# Antibody side chains at the surface of a UPF0122 protein

The binder covers a largely helical surface of the UPF0122 protein GXX14_00660 from Eubacteriales, where nonpolar side chains lie among charged and polar ones. It is an antibody Fv, a pair of heavy and light variable domains.

Target sequence: MENVLKISLLLDFYSQFMTERQYSILDMHYNNDYSLGEIAEYLNISRQGVYDNIKKGKALLNTLEEKLGLAKKYLEQKQKLENILEILNSLNVEKMDAADREKVKHVENEVKSLIDNL

Starting antibody: VH: EVQLVQSGAEVKKPGSSVKVSCKASGYTFYRGALHWVRQAPGQGLEWIGEINPYAGVAKYNQKFKDRATLTVDKSTSTAYMELSSLRSEDTAVYYCARVFRRYLKGGFDVWGQGTLVTVSS VL: DIQMTQSPSSVSASVGDRVTITCKASQSIDNFLAWYQQKPGKSPKLLIYKASNLQSGVPSRFSDSGSGTDFTLTISSLQPEDFATYFCQQALSSPYTFGGGTKVEIK

Modelled complex:
């Protein structure tokens, strides 16, 4: 697993805190694989200007994640919920009475709902 | 509520062009690309392209590169798809669509209602 | 371009049946796979995103398994409202491509 969060992931959480230009340049480069030269041509600005926008945008995203930790929290909560599902799936429900089987099923469904709503 | 509302059905002659509109509401228009997908009668779905609403820059399926033009009007939050040199096989329903959380989801969670374009002589 | 091969092209089934639909990518798409339901005259509706995640409001009888290149949509107990056409789609990279569709029909 990579130790550095992907810019595309951070854009999912923080795009609303970015300017139109910052968001669009990062989206073009990281989500759509546009080169800096291509972006510079389309926006009619220098290649250095594109690079500066990317650098500032990445710095903004990293600062937001440092302060708010929304992406890290999502990943940690998802991992914990997936671990809980794994434990639930390992239970021998055939040895339980019907009432306990229903309780396990209900908990499983609630955990799946939490993951879906992260 | 996020909505994509498209222009009405069109009937066109071969060799002409069509321009379909897609008006977005309920979210910040320049956040994320708008996509265009078509479906010929009784057929599957075919991605045409996407457009960056800020830069006005489109990425196209190579099949459509020479005939499709995607544009935006930020002042009205409206995207446009123009298809030129129409042929009978271009008869299809044309959809606009967007994605919520590109990395975490990636799928098209909101679709326009579709615009039927009929190309007949 | 990543080709998405979907099978079968149609299935005839009764209410209560278990239905499975397969989708194969020509190269690994990791878990960037979406499933859509489409009823006649309507826009596609997102069912499953990122391979295993149920879109909000979609019944739990819908599920997906698989990763990489091979994916399966399962409807565990078919309901009357599930008679529709289903499409898979890779969401990894442009051009975003769809499977050919599977029409689920009443037997």
């Amino acid at each position: 697993m990579e130790n550095v969060l992907k810019i595309s992931l951070l854009l999912d959480f923080y795009s609303q805190f970015m300017t139109e230009r910052q968001y669009s340049i990062l989206d073009m480069h990281y989500n759509n694989d546009y080169s800096l030269g291509e972006i510079a041509e389309y926006l009619n600005i220098s290649r250095q200007g594109v690079y500066d926008n990317i650098k500032k945008g990445k710095a903004l995203l990293n600062t937001l994640e440092e302060k708010l930790g929304l992406a890290k929290k999502y990943l940690e909560q998802k991992q914990k919920l997936e671990n809980i599902l794994e434990i639930l799936n390992s239970l021998n429900v055939e040895k339980m009475d019907a009432a306990d089987r229903e309780k396990v099923k209900h908990v499983e469904n609630e955990v799946k709902s939490l993951i879906d709503n992260l | 509520e996020v909505q994509l509302v498209q222009s009405g059905a069109e009937v066109k002659k071969p060799g002409s062009s069509v321009k379909v509109s897609c008006k977005a509401s309920g979210y910040t228009f320049y956040r994320g690309a708008l996509h265009w997908v078509r479906q010929a009668p009784g057929q599957g779905l075919e991605w045409i392209g996407e457009i960056n609403p800020y830069a006005g820059v489109a990425k196209y399926n190579q099949k459509f590169k020479d005939r499709a033009t995607l544009t935006v009007d930020k002042s009205t939050s409206t995207a446009y798809m123009e298809l030129s040199s129409l042929r009978s096989e271009d008869t299809a329903v044309y959809y606009c669509a967007r994605v919520f959380r590109r990395y975490l989801k990636g799928g098209f969670d909101v679709w326009g209602q579709g615009t039927l374009v009929t190309v007949s002589s | 371009d990543i080709q998405m091969t979907q099978s079968p092209s149609s299935v005839s089934a009764s209410v209560g049946d278990r239905v499975t639909i397969t989708c194969k990518a020509s190269q690994s798409i990791d878990n960037f796979l979406a499933w859509y339901q489409q009823k006649p005259g309507k826009s596609p509706k997102l069912l499953i995103y990122k391979a295993s995640n149920l879109q909000s409001g979609v019944p739990s009888r819908f599920s997906d398994s698989g990763s990489g290149t091979d994916f399966t949509l399962t409807i565990s107990s078919l309901q009357p409202e599930d008679f529709a056409t289903y499409f898979c789609q890779q969401a990894l990279s442009s051009p975003y491509t769809f499977g050919g569709g599977t029409k689920v029909e009443i037997k």

Every structure and outcome here comes from computation, with nothing measured in the laboratory. Residues are numbered sequentially along each chain; antibody residues are marked heavy or light, and all others belong to the target.

At the start, the CDR-H3 loop lies against target L9, F13 and Y74 and hydrogen-bonds through its backbone to D12. CDR-H1 meets S15, Q16 and E20, while CDR-H2 spreads over R21, S24, M28, Y34 and Y42. Each mutant makes one swap in the parent, the best design so far, and replaces it only by scoring higher.

1. Heavy Y103W, in CDR-H3, scores below the parent. The tyrosine rests against target K6, S8 and L9, with its backbone bonded to D12. Tryptophan still hydrogen-bonds to D12 and reaches Y74, but leaves K6, and contacts change in all three heavy loops. The larger ring may be harder to accommodate, despite new hydrogen bonds elsewhere.

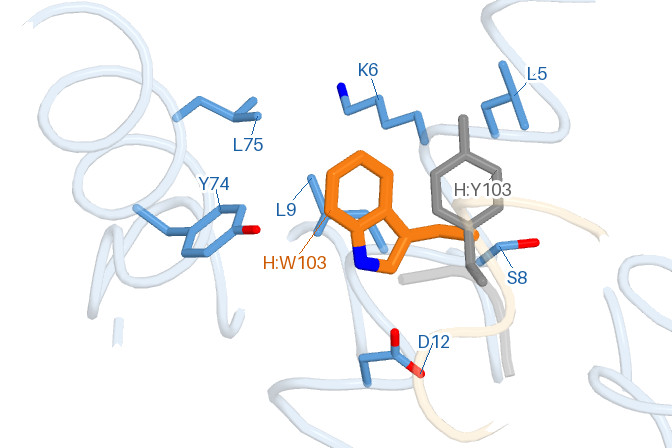
Heavy Y103W, with the old side chain in gray, the new one in orange, and target residues including K6, L9, D12 and Y74 in blue. Dashes in these pictures mark polar contacts in a single prediction; the discussion ignores those that don't recur across predictions.

2. Heavy Y103R is predicted to destabilize the complex severely. The mutant cannot be placed reliably on the target, so its contacts are uncertain. Arginine plausibly makes a poor substitute for an aromatic ring lying against nonpolar L9.

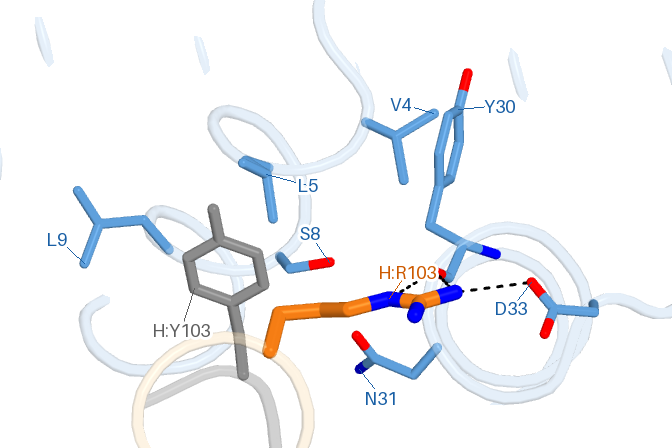
Heavy Y103R, shown with target L5, S8, L9, Y30 and N31.

3. Heavy L104H, also in CDR-H3, scores far below the parent. Leucine sits among target L9, D12, F13 and Y74, whereas the histidine mutant yields no trustworthy arrangement to inspect. A polar ring probably suits this mostly hydrophobic pocket badly.

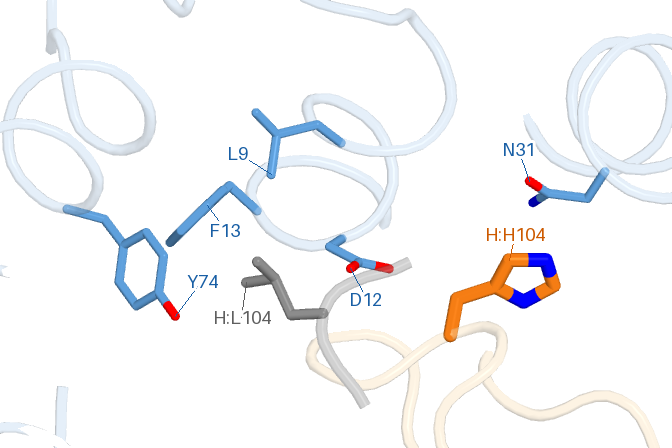
Heavy L104H, laid onto the parent's pose, with target L9, D12, F13, N31 and Y74.

4. Heavy R102S is predicted to destabilize the complex. This CDR-H3 arginine bonds to target D12 through its backbone and extends to N31, lying against it and hydrogen-bonding to its main chain. Serine bonds to D12 but falls short of N31, which suggests that the longer reach matters.

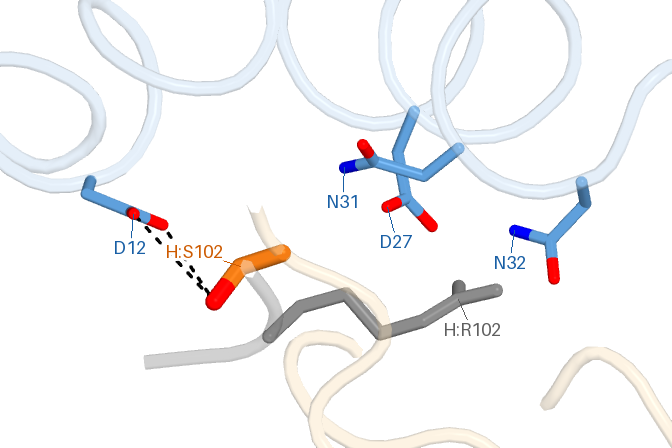
Heavy R102S beside target D12, D27, N31 and N32.

5. Heavy R31I, in CDR-H1, scores above the parent and is carried forward. Arginine hydrogen-bonds to the backbones of target S15 and M18 and lies against S15 and Q16. Isoleucine gives up the bonds but keeps the packing. Perhaps those bonds do not repay the cost of immobilizing a long, charged side chain and stripping away its water.

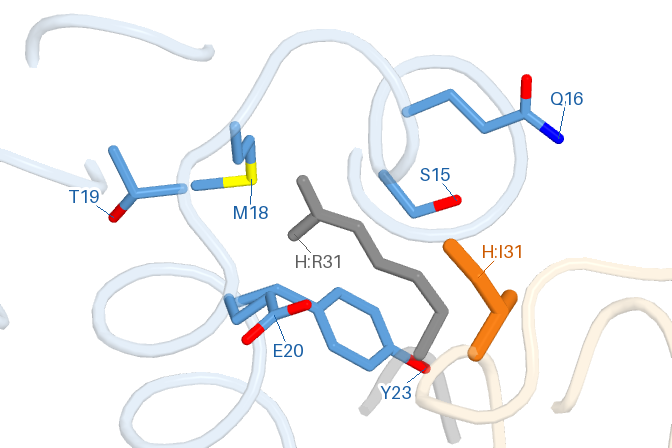
Heavy R31I near target S15, Q16, M18 and Y23.

6. With heavy R101G, the design scores below its new parent. In that parent, the CDR-H3 arginine rests on target D12 and hydrogen-bonds to the backbone of L118. Glycine only grazes D12, light Y49 and light S56 lose their bonds to D116, and heavy I31 leaves Q16. Removing the side chain may both cost direct contacts and loosen the loop.

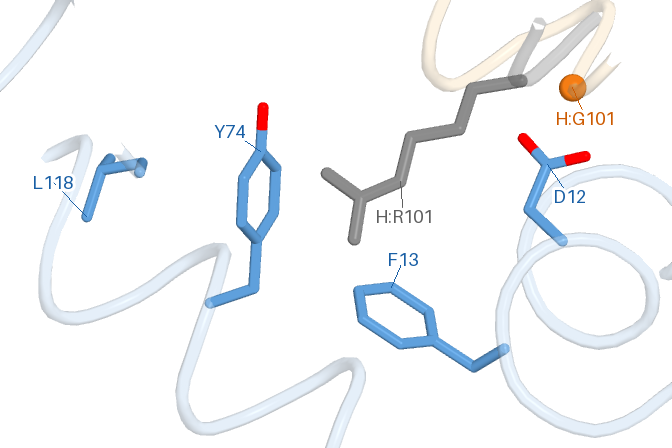
Heavy R101G with target D12, F13, Y74 and L118.

7. Light N53W, in CDR-L2, gives a complex predicted to be less stable. Asparagine hardly reaches target K78, while tryptophan lies against L85, K112 and I115. The heavy chain gains contacts too, including a salt bridge from heavy K74 to target E20. These additions do not explain the decline, a reminder that more contact need not mean a better design.

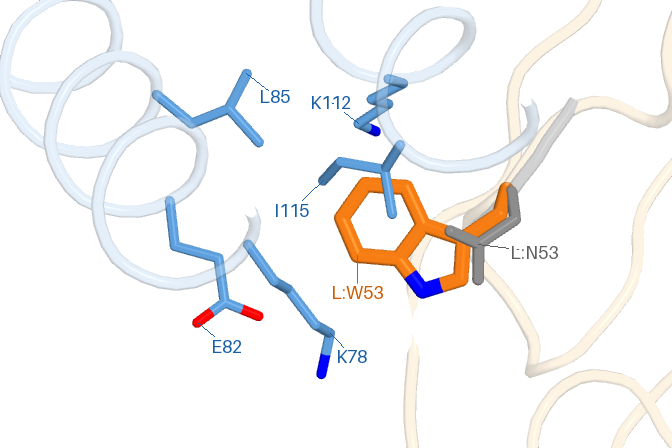
Light N53W, with the parent laid onto the mutant's pose, near target K78, L85, K112 and I115.

8. Heavy K59W, in CDR-H2, scores below the parent. Lysine hydrogen-bonds to the backbone of target N32 and leans on Y34. Tryptophan covers D27, M28 and Y34 without that bond, and the antibody shifts, losing CDR-H1 contacts with S15, E20 and Y23. The bulky ring seems to gain its local packing at a neighboring loop's expense.

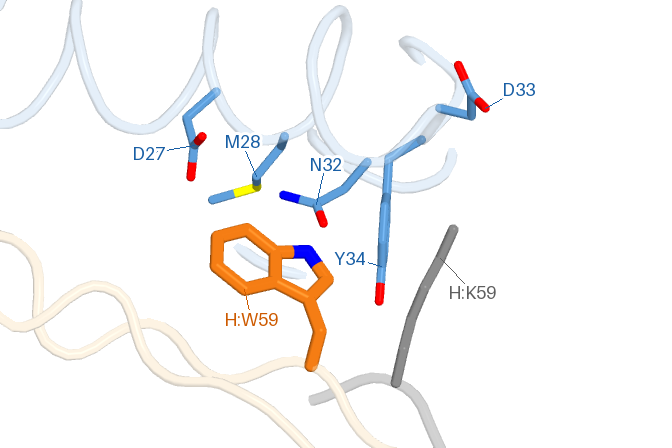
Heavy K59W among target D27, M28, N32, D33 and Y34.

9. Heavy Y103R, now made in the parent carrying heavy I31, is predicted to destabilize the complex greatly. Arginine preserves the backbone bond to target D12 but loses tyrosine's packing against S8 and L9. Heavy I31 also parts from S15 and Q16, and heavy R101 loses its bond to L118. The backbone bond alone is apparently insufficient without a side chain that fits.

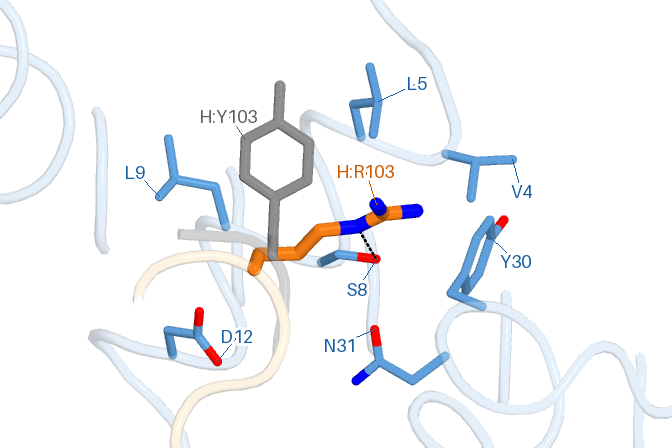
Heavy Y103R alongside target S8, L9, D12, Y30 and N31.

10. Heavy Y30I, in CDR-H1, scores about level with the parent and is not kept. Both side chains lie against target E20. Isoleucine adds Y23 while neighboring heavy I31 loses Q16, so the gain and loss may cancel.

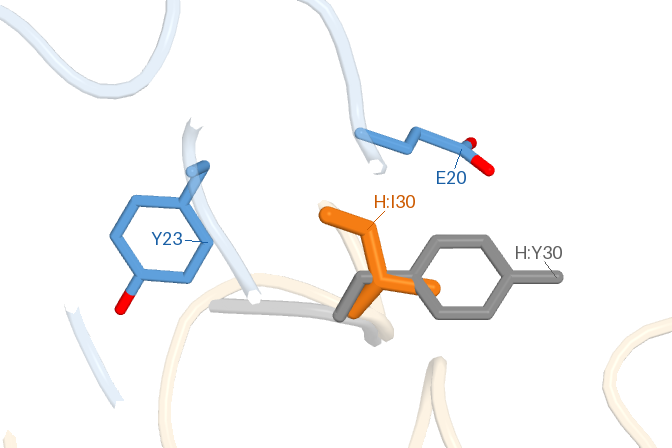
Heavy Y30I next to target E20 and Y23.

11. Heavy L34M leaves predicted stability essentially unchanged, and the parent stays. Neither leucine nor methionine makes lasting contact with the target from this CDR-H1 position, consistent with a conservative swap that has little bearing on the interface.

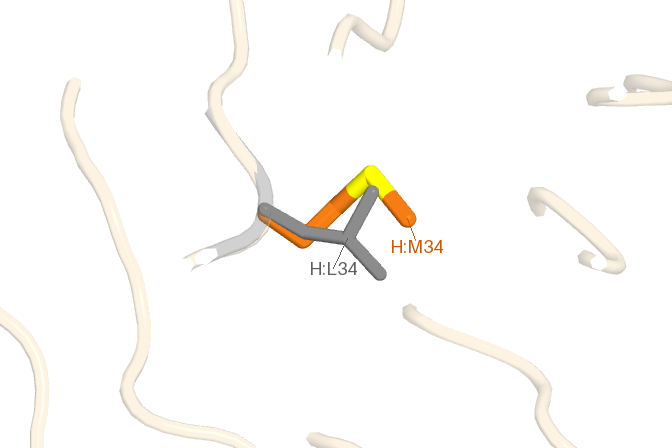
Heavy L34M, with no target residue close enough to be drawn.

12. Heavy A55F, in CDR-H2, is predicted to stabilize the complex, and this mutant becomes the parent. Alanine reaches only target M28, whereas phenylalanine spreads across R21, S24, I25, M28 and L43. The ring probably covers a largely nonpolar patch that a methyl group leaves exposed. Elsewhere, target Q16 exchanges its contact with heavy I31 for a hydrogen bond to heavy T28.

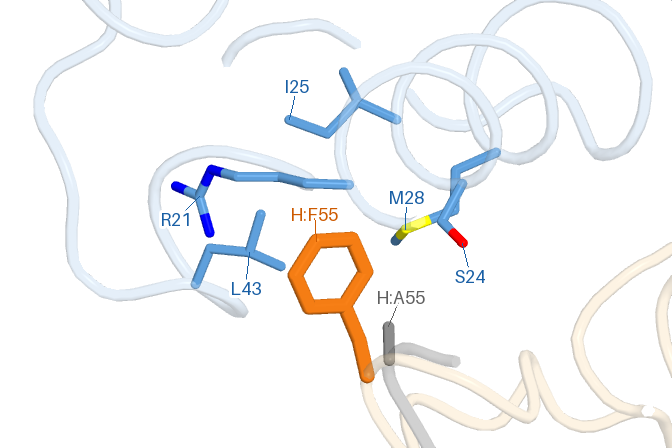
Heavy A55F with target R21, S24, I25, M28 and L43.

13. Light Y96W, in CDR-L3, scores on a par with the parent and is set aside. Either ring merely brushes target N31, and a new contact between heavy E50 and target N32 brings no evident benefit.

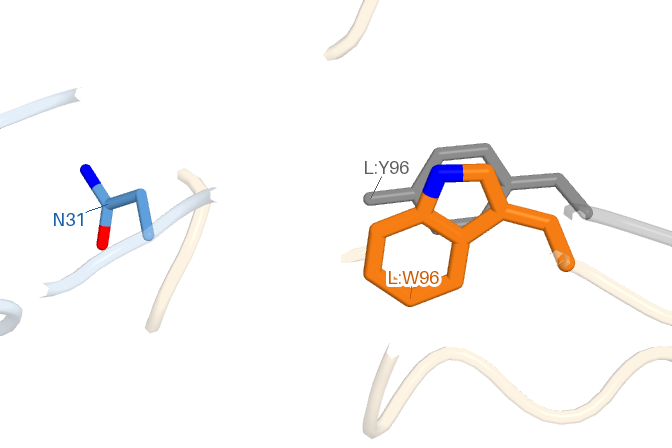
Light Y96W beside target N31.

14. Heavy T28Y makes no appreciable difference to predicted stability, so threonine stays. Its hydrogen bond from CDR-H1 to target Q16 gives way to a glancing contact. Meanwhile, the backbone of heavy K59 gains a bond to Y34, and heavy Y30 loses contact with Y23. The Q16 bond appears either dispensable or compensated for.

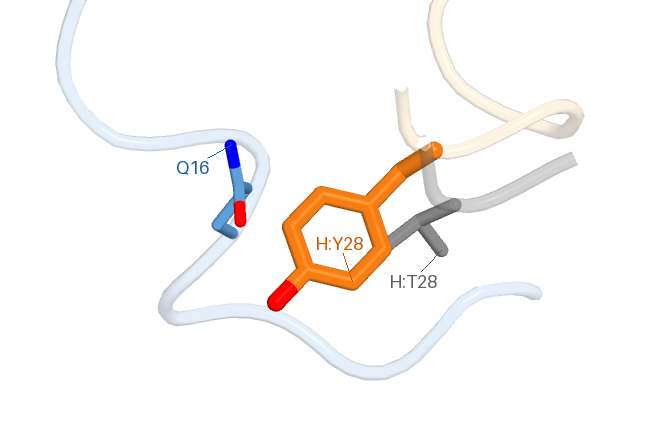
Heavy T28Y next to target Q16.

15. Heavy L104I scores above the parent and is retained. Like leucine, isoleucine nestles among target L9, D12, F13 and Y74 and bonds to D12 through its backbone. Light S56 also gains a hydrogen bond to D116. Branching closer to the backbone may improve the fit, although the unchanged local contacts cannot establish why.

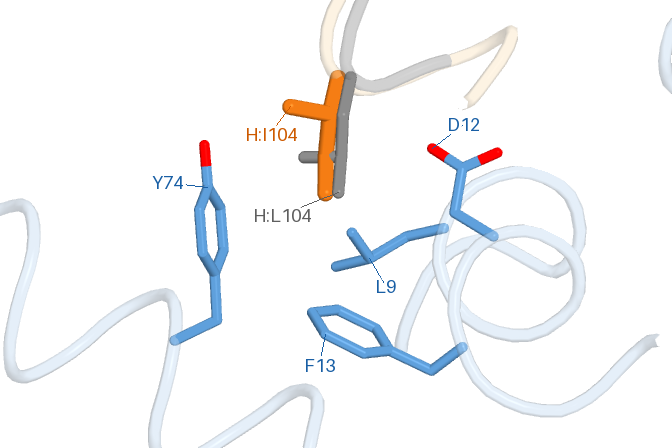
Heavy L104I among target L9, D12, F13 and Y74.

16. Light Y96W, repeated with heavy I104 in place, roughly ties with the parent and is not adopted. Tyrosine skims target N31 and N32, tryptophan skims only N31, and heavy I31 loses contact with S15. Neither ring seems engaged enough for the choice to matter.

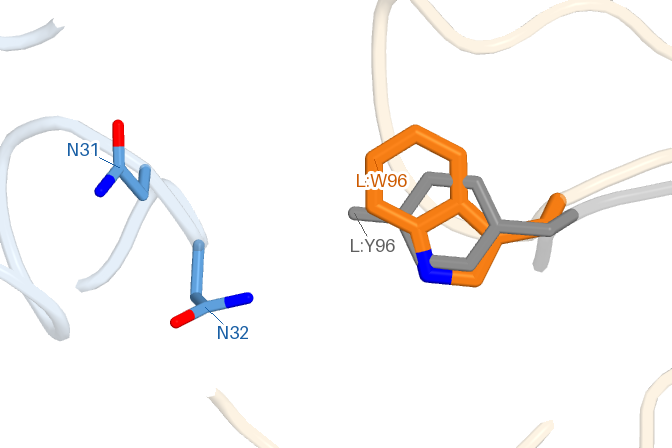
Light Y96W near target N31 and N32.

The best design combines heavy R31I, heavy A55F and heavy L104I. It scores far above the starting antibody, and its interface is predicted with confidence.

Final antibody: VH: EVQLVQSGAEVKKPGSSVKVSCKASGYTFYIGALHWVRQAPGQGLEWIGEINPYFGVAKYNQKFKDRATLTVDKSTSTAYMELSSLRSEDTAVYYCARVFRRYIKGGFDVWGQGTLVTVSS VL: DIQMTQSPSSVSASVGDRVTITCKASQSIDNFLAWYQQKPGKSPKLLIYKASNLQSGVPSRFSDSGSGTDFTLTISSLQPEDFATYFCQQALSSPYTFGGGTKVEIK

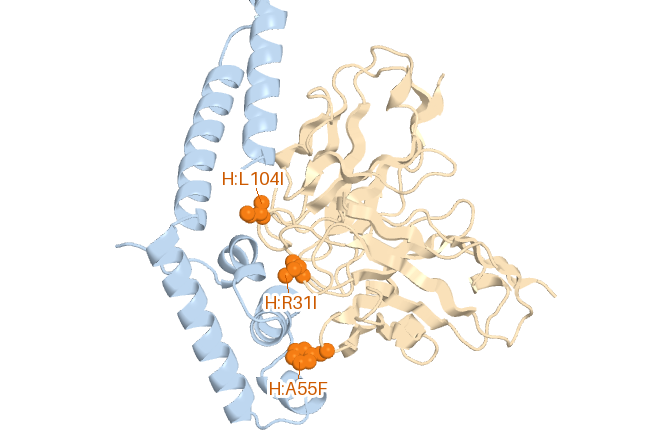
The whole final complex, with the target in pale blue, the antibody in pale orange, and side chains that differ from the start as orange spheres.

The predictions favor a binder whose CDR-H3 backbone, at heavy positions 102 to 104, hydrogen-bonds to target D12. Around that anchor, heavy 104 wants an aliphatic side chain against L9, F13 and Y74, with isoleucine ahead of leucine, and heavy 103 does best with tyrosine against S8 and L9. Arginines at heavy 101 and heavy 102 supply the reach to L118 and N31.

Beyond that loop, the favored choices are isoleucine at heavy 31 beside S15 and Q16, phenylalanine at heavy 55 over I25, M28 and L43, and lysine at heavy 59 for the backbone of N32. Heavy Y54 and heavy V57 add packing, and heavy K105, light Y49 and light S56 engage D116, though no swap tests these residues. Heavy positions 28, 30 and 34 and light 96 tolerate the replacements tried without benefit.

The predictions argue against arginine at heavy 103, histidine at heavy 104, cutting back the CDR-H3 arginines, and tryptophan at heavy 59, heavy 103 or light 53. Overall, they favor nonpolar side chains sized to the target's patches, with the hydrogen bonds to D12 left intact.